The target is the flagellar protein FlhE from Chromohalobacter.

Target sequence: MAPFAKAVEAGSWAVTLPRGPLLTTPGRDERTAPLRPPEAHTVGDGHITRVSWRYVTKRPSDVRAWLCHPRRCVELATRRGGTRALQGLSAQGPFVLRFRRAASRNAPRAGVRIEDLQLIVNYR

Starting minibinder: DDAIQVPFNYEEGAPNIADIVNEFWDEFGDSDEGRAIIRQTLRELARLIRRLARAGASLKQQQRAMLRLARKWLRKLRAAQ

Predicted complex (target, then binder):
């Protein structure tokens, strides 16, 4: 307990991938590279309070997505949202997003590109 | 592979760059044109931070400059609607 008022350091960091994974094979997971804060020293020992995400596909597509920290993965039910399921874990990540394209009767030859994927990590 | 990174914010509860970036996407991210402009804005923010860091600007100076530029772009995009 601090008897004198002192600002508690808190923060956020974000990564945006204009081009994310290309999902060619239905049912096969495709992953981003590990996503890390741009400057690890400023995050330090910070602990996640909330993580939010968004991504786009240009075609209507059934895509499942998961946000993975080394300790835990969370399925992302929507193309945009937020979760507290990783609260308390290291805000350093690294984070990996995994995507899986649903199987279809007439899967097109062209893949489904995940675009404008953004991860925002809030921490204190 | 061409990641665009947004620098951290240092104070809980204050407007932060990540929140402003989210506003860009919420308002303009549904069209190809809007997304292209947002990507350009993010690249400009990243270039600004690299320049300031090389010049020895403090983290607070970097943050203030980022917020100013992001807000300027947001105003311009809203006015163009």
């Amino acid at each position: 307990m601090a008897p004198f008022a002192k600002a508690v350091e808190a923060g956020s960091w974000a990564v945006t991938l204009p081009r994310g994974p290309l999902l060619t094979t239905p049912g096969r997971d495709e992953r981003t590279a590990p996503l890390r804060p741009p400057e690890a020293h400023t995050v330090g020992d910070g602990h996640i309070t909330r993580v939010s995400w968004r991504y786009v596909t240009k075609r209507p597509s059934d895509v499942r997505a998961w946000l993975c920290h080394p300790r835990r993965c969370v399925e992302l039910a929507t193309r945009r949202g937020g979760t507290r399921a990783l609260q308390g874990l290291s805000a350093q990540g690294p984070f990996v997003l995994r995507f899986r394209r649903a199987a279809s009767r007439n899967a097109p030859r062209a893949g489904v590109r995940i675009e404008d994927l953004q991860l925002i990590v809030n921490y204190r | 592979d061409d990641a665009i990174q947004v620098p951290f914010n240092y104070e809980e509860g204050a407007p932060n760059i990540a929140d402003i970036v989210n506003e860009f996407w919420d308002e303009f991210g549904d069209s190809d044109e809007g997304r292209a402009i947002i990507r350009q804005t993010l690249r400009e923010l990243a270039r600004l931070i690299r320049r300031l860091a090389r010049a020895g600007a403090s983290l607070k100076q970097q943050q203030r400059a980022m917020l100013r530029l992001a807000r300027k772009w947001l105003r311009k995009l809203r006015a163009a609607q």

All structures here, and every gain, loss or tie in binding, are computed rather than measured.

The first candidate is E11Q, and its predicted binding resembles that of the starting design. Binder E11, on the binder's strand, only grazes target A10, and glutamine finds no steady partner, so the charge seems to matter little. The starting design remains the parent, meaning the best design so far, on which the next mutation is made.

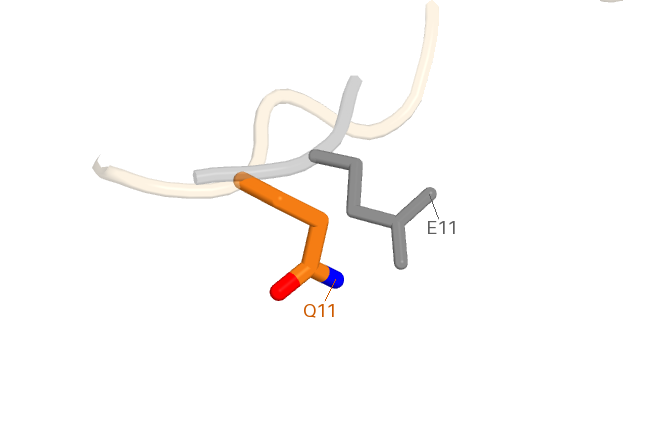
E11Q, with the old binder laid onto the new pose, the old side chain gray and the new one orange; target residues, blue in close-ups, are too distant to be drawn. Only one of the repeated predictions is pictured each time, with dashes for its possible hydrogen bonds; a bond that most other predictions lack is treated as absent in the text.

With P7G in place, the binder is predicted to bind better. The strand proline brushes target S12 and P38, and glycine also comes near W13 and H41. More happens along the rest of the strand: binder Y10 gains a backbone hydrogen bond with target A10, and binder Q5 and N9 hydrogen-bond to the backbones of target R36 and T42, although binder I4 stops packing against target P18. Proline restricts the backbone and lacks an amide hydrogen, so removing it probably lets the strand pair more fully. P7G is carried forward.

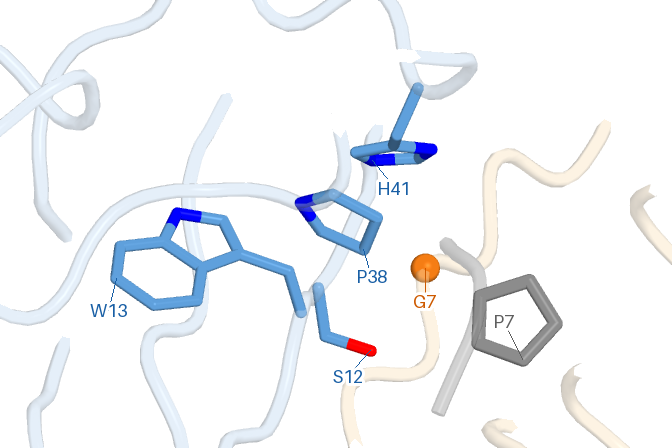
P7G with target S12, W13, P38 and H41.

Set against the parent, A53R comes out equivalent in predicted binding. Alanine at this spot in the binder's second helix has no steady contact, whereas arginine reaches target E39 and forms a salt bridge. An exposed ion pair may barely repay the cost of shedding water and ordering a long side chain. The mutation is not kept.

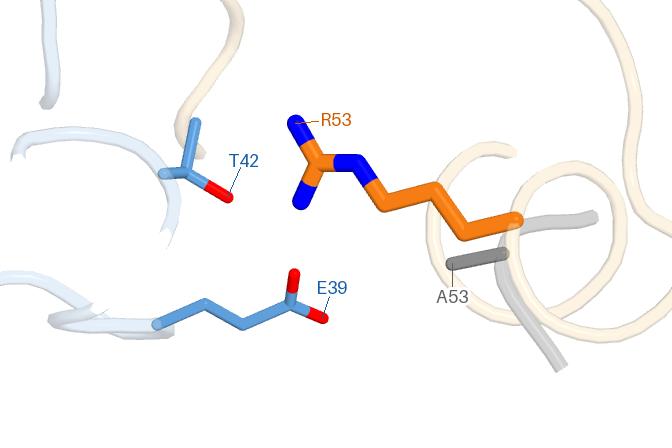
A53R with target E39 and T42.

For R39E, the predicted outcome is a large loss of affinity. Binder R39, also in the second helix, rests against target P18 and forms a salt bridge with target D116. Glutamate still reaches P18 but puts a negative charge beside D116. Turning attraction into repulsion is the likely cause, and new packing between binder N9 and target V8 does not make up for it. R39 stays.

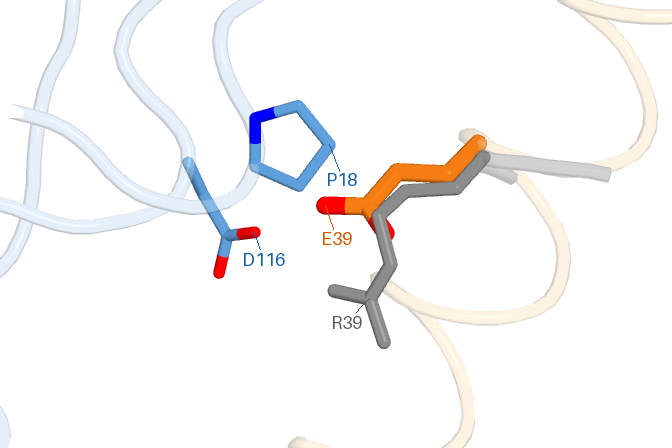
R39E with target P18 and D116.

The double mutant V6F/W25E shows enhanced binding in the prediction. On the strand, F6 keeps valine's backbone hydrogen bond with target A14 and adds packing against that residue. In the first helix, W25 lies against target R54, D116 and Q118; glutamate keeps the R54 packing and a hydrogen bond to Q118, and trades the rest for a salt bridge with R54. Binder Q5 loses its bond to target R36. This candidate alone cannot tell us which mutation helps, and both go into the new parent.

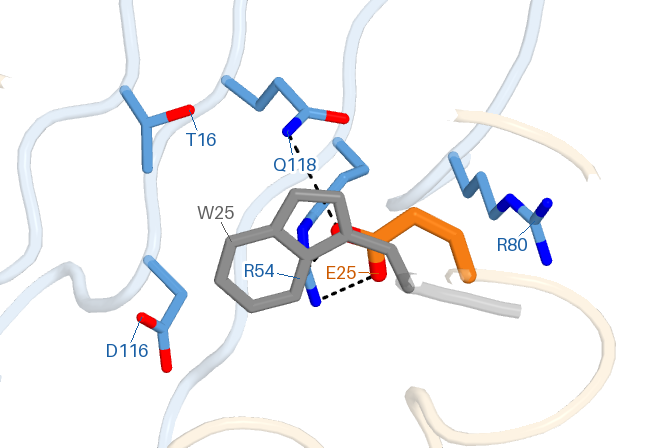
W25E with target T16, R54, R80, D116 and Q118.

If I17M is introduced, binding is expected to stay about the same. Isoleucine in the first helix leans on target S12, while methionine makes no lasting contact with the target. That bit of packing therefore looks dispensable. The parent is unchanged.

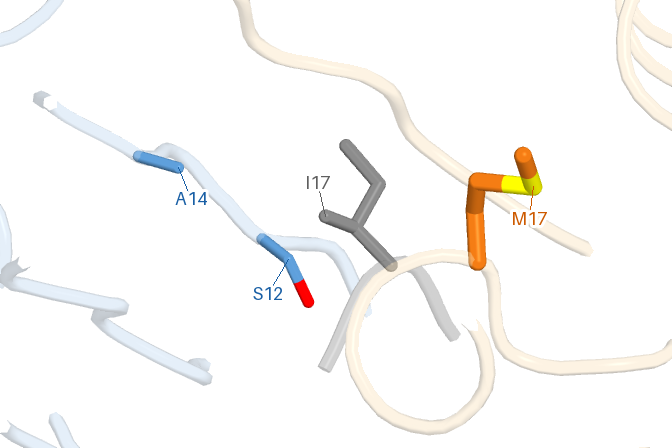
I17M with target S12 and A14.

Predicted binding by the E11L/N22S variant trails the parent's by a wide margin. In the parent, strand residue E11 lightly touches target A7 and V8, and N22 in the first helix does the same with target S52 and I120. The variant cannot be placed reliably on the target, so there are no new contacts to interpret. Such faint original contacts do not explain the drop, and neither mutation can be singled out. Both are discarded.

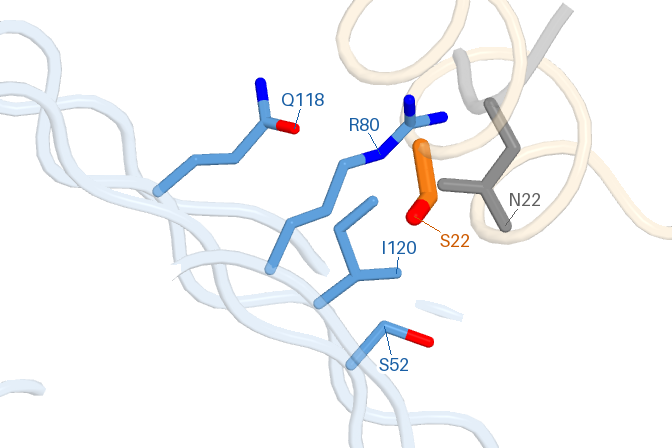
N22S, with the variant laid onto the parent's pose, beside target S52, R80, Q118 and I120.

With L42F in place, the binder is predicted to bind worse. Leucine and phenylalanine at this second-helix position both make only glancing contact with target T16 and Q118, so the contacts offer no explanation. The larger ring might fit poorly among the binder's own helices, but that is a guess. L42 is retained.

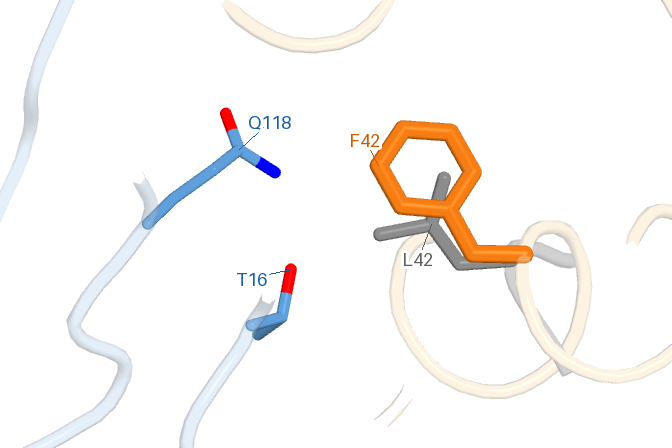
L42F with target T16 and Q118.

Compared with the parent, I4Y/Y10L is computed to be far worse. Binder I4 and Y10 pair through their backbones with target T16 and A10, and Y10 also lies against target A10 and G11. In the variant the pose shifts: Y4 pairs with target A14, binder D2 takes over T16, and L10 merely skims target A7 and E9. Binder F6 and F8 lose their backbone bonds to target A14 and S12.

The strand has effectively slipped by two residues. Backbone hydrogen bonds can form in several registers, so side chains probably decide which one is adopted, though either mutation could be responsible here. Neither is kept.

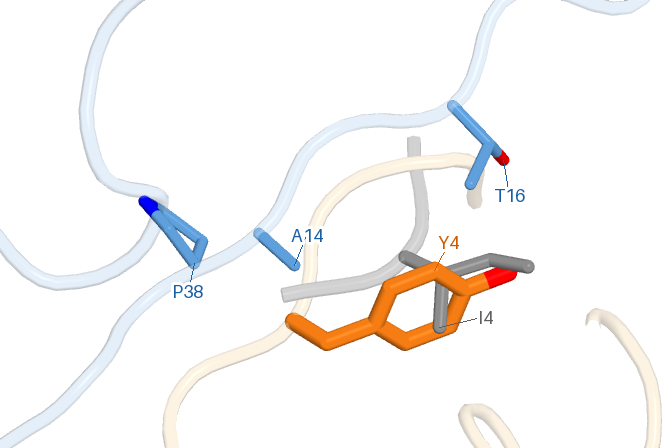
I4Y, with the old binder laid onto the new pose, beside target A14, T16 and P38.

For A3N, the prediction is essentially no change in affinity. Alanine, in the loop before the strand, sits loosely by target T16, L17 and P18, and asparagine settles against L17. A small contact so near the chain end apparently adds little, and the parent keeps A3.

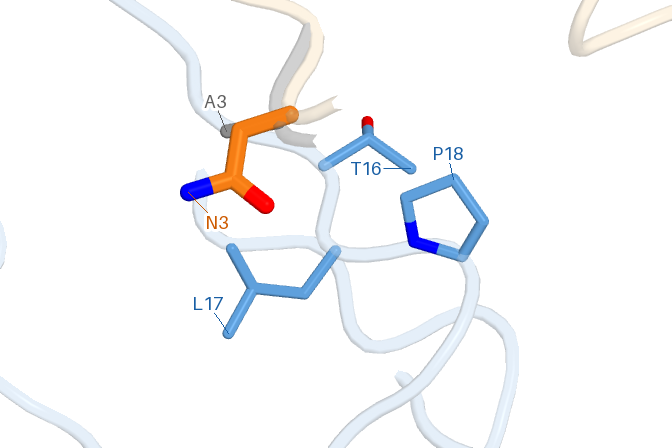
A3N with target T16, L17 and P18.

The E25W mutant, which restores the original tryptophan, has enhanced predicted binding. The salt bridge with target R54 goes, but the ring covers target R54, D116 and Q118 and still hydrogen-bonds to Q118. Binder N22 also gains a hydrogen bond to Q118, while binder N9 loses its bond to target T42. Broad packing seems to suit this polar patch better than an ion pair does. It also suggests that V6F supplied the earlier gain of V6F/W25E. The parent now carries V6F/P7G.

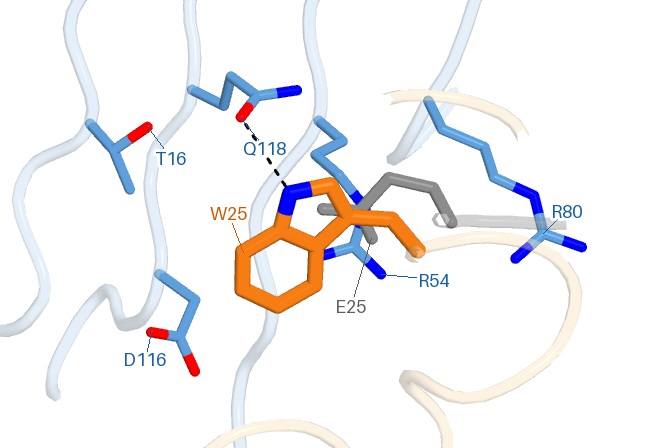
E25W with target T16, R54, R80, D116 and Q118.

If F6M is introduced into this parent, binding is expected to weaken. Methionine preserves the backbone bond with target A14 but not the ring's packing there. Binder N22 also loses its hydrogen bond to target Q118, while binder N9 regains the one to target T42. Leaving A14 less covered is a plausible cause, and F6 stays.

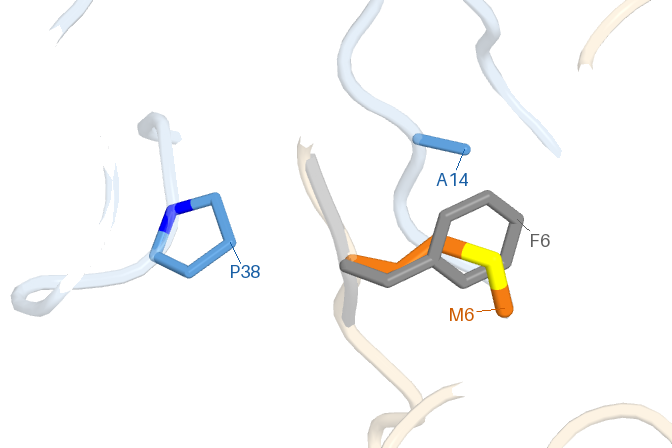
F6M with target A14 and P38.

Modelled binding by the A18L variant surpasses that of the parent. Alanine in the first helix packs only against target I120, whereas leucine spans target I120 and A14. The longer nonpolar side chain probably fills the space above this small hydrophobic patch. Binder F6 stops packing against A14, and binder D32 gains a salt bridge with target K58, although binder R35 now sits near that same positive charge. A18L joins the parent.

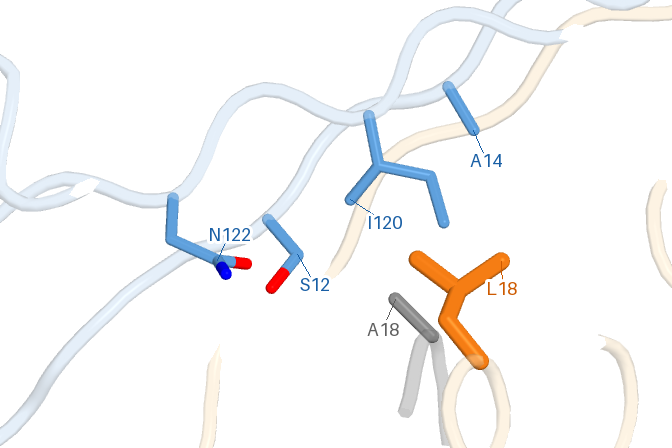
A18L with target S12, A14, I120 and N122.

With F8A in place, the binder is predicted to bind far worse. Alanine keeps the strand's backbone bond with target S12 but loses the ring's packing against it, and binder L59 in the third helix comes away from target E9. New contacts from binder L18 to target S12 and from binder N9 to target T42 do not compensate. The ring may both cover the target and brace the helices against the strand, so backbone pairing alone seems insufficient. F8 is retained.

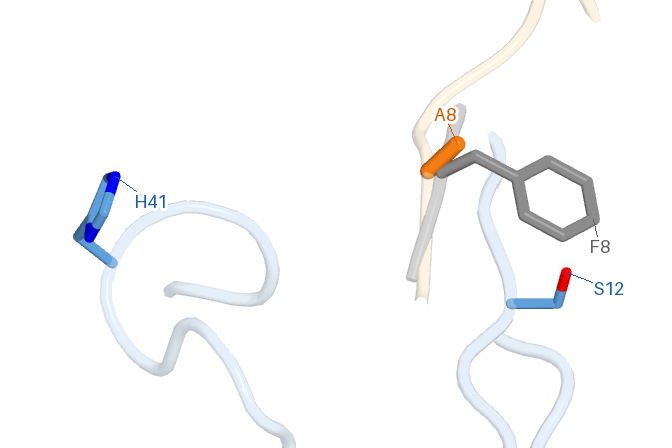
F8A with target S12 and H41.

Tried again on the parent that now contains L18, F6M comes out about equal in predicted binding. Both residues make just the backbone bond with target A14. This mutation was harmful when F6 packed against A14, but L18 has since taken over that contact, which may leave methionine with nothing to lose. The parent keeps F6.

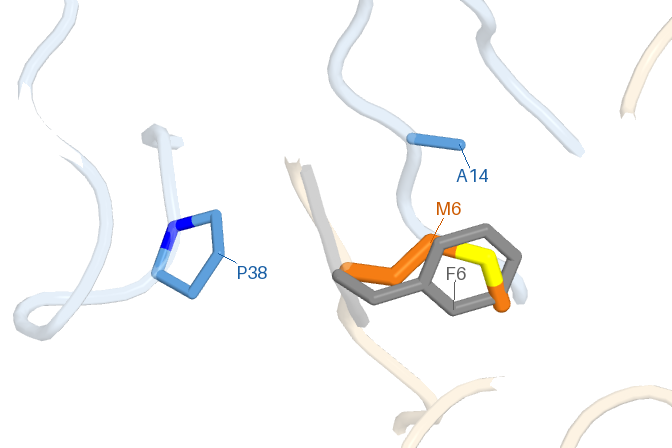
F6M in the L18 background, with target A14 and P38.

For W25D, the predicted outcome is a loss of affinity. Aspartate still touches target R54 and forms salt bridges with target R54 and R80, but it gives up tryptophan's packing against target D116 and its hydrogen bond to target Q118. Binder R35 gains packing against target V56 and D116 without rescuing the result. As with glutamate, matching the nearby arginines seems to be worth less than covering the patch with a ring. W25 stays.

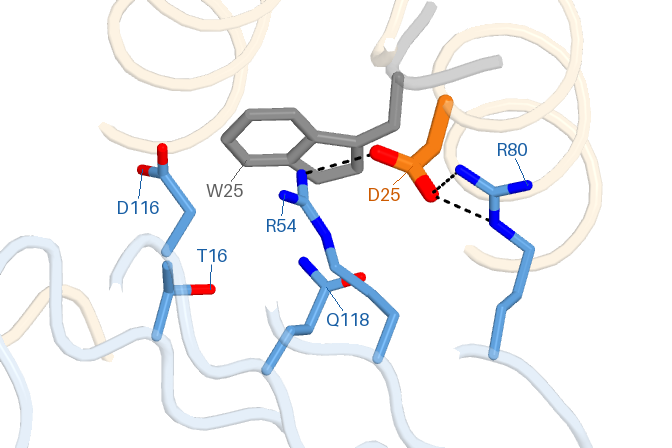
W25D with target T16, R54, R80, D116 and Q118.

In the F6H mutant, predicted binding is preserved. Histidine maintains the backbone bond with target A14, and binder Q5 loses its packing against target V15 at no evident cost. This fits the idea that, with L18 present, position 6 contributes mainly through its backbone. The mutation is not carried forward.

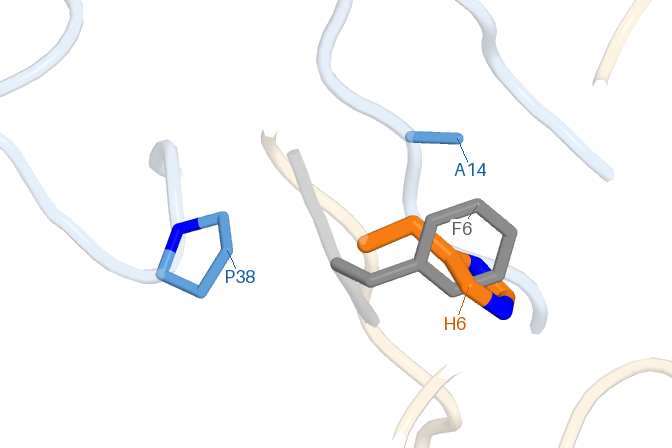
F6H with target A14 and P38.

The best design overall is V6F/P7G/A18L. It is predicted to bind far better than the starting design, and its interface is modelled with confidence.

Final sequence: DDAIQFGFNYEEGAPNILDIVNEFWDEFGDSDEGRAIIRQTLRELARLIRRLARAGASLKQQQRAMLRLARKWLRKLRAAQ

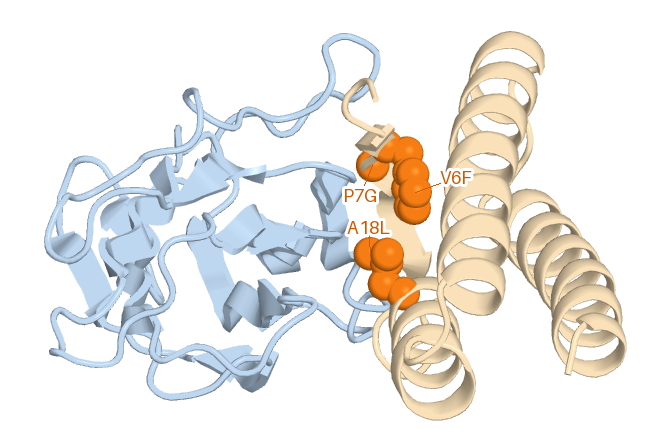
The final complex, with the target pale blue, the binder pale orange and the side chains changed by V6F/P7G/A18L as orange spheres.

Against FlhE, the predictions favor a binder strand held in one register, with binder positions 4, 6, 8, 10 and 12 pairing with the backbones of target T16, A14, S12, A10 and V8. Within that strand they prefer glycine to proline at 7 and strongly prefer phenylalanine to alanine at 8, and I4 and Y10 are best kept, since changing them together shifts the register. They also favor nonpolar cover over target A14 and I120. Leucine at binder position 18 supplies it, after which position 6 accepts phenylalanine, methionine or histidine.

On the polar part of the site, the predictions favor tryptophan at binder position 25, against target R54, D116 and Q118, and arginine at 39, paired with target D116. Binder D26, D32 and R35 add modelled salt bridges to target R80, K58 and D116, though their individual worth is untested. The changes to avoid are acidic residues at 25 or 39, phenylalanine at 42 and the E11L/N22S combination, while extra peripheral contacts from positions 3 and 53 bring no clear predicted benefit.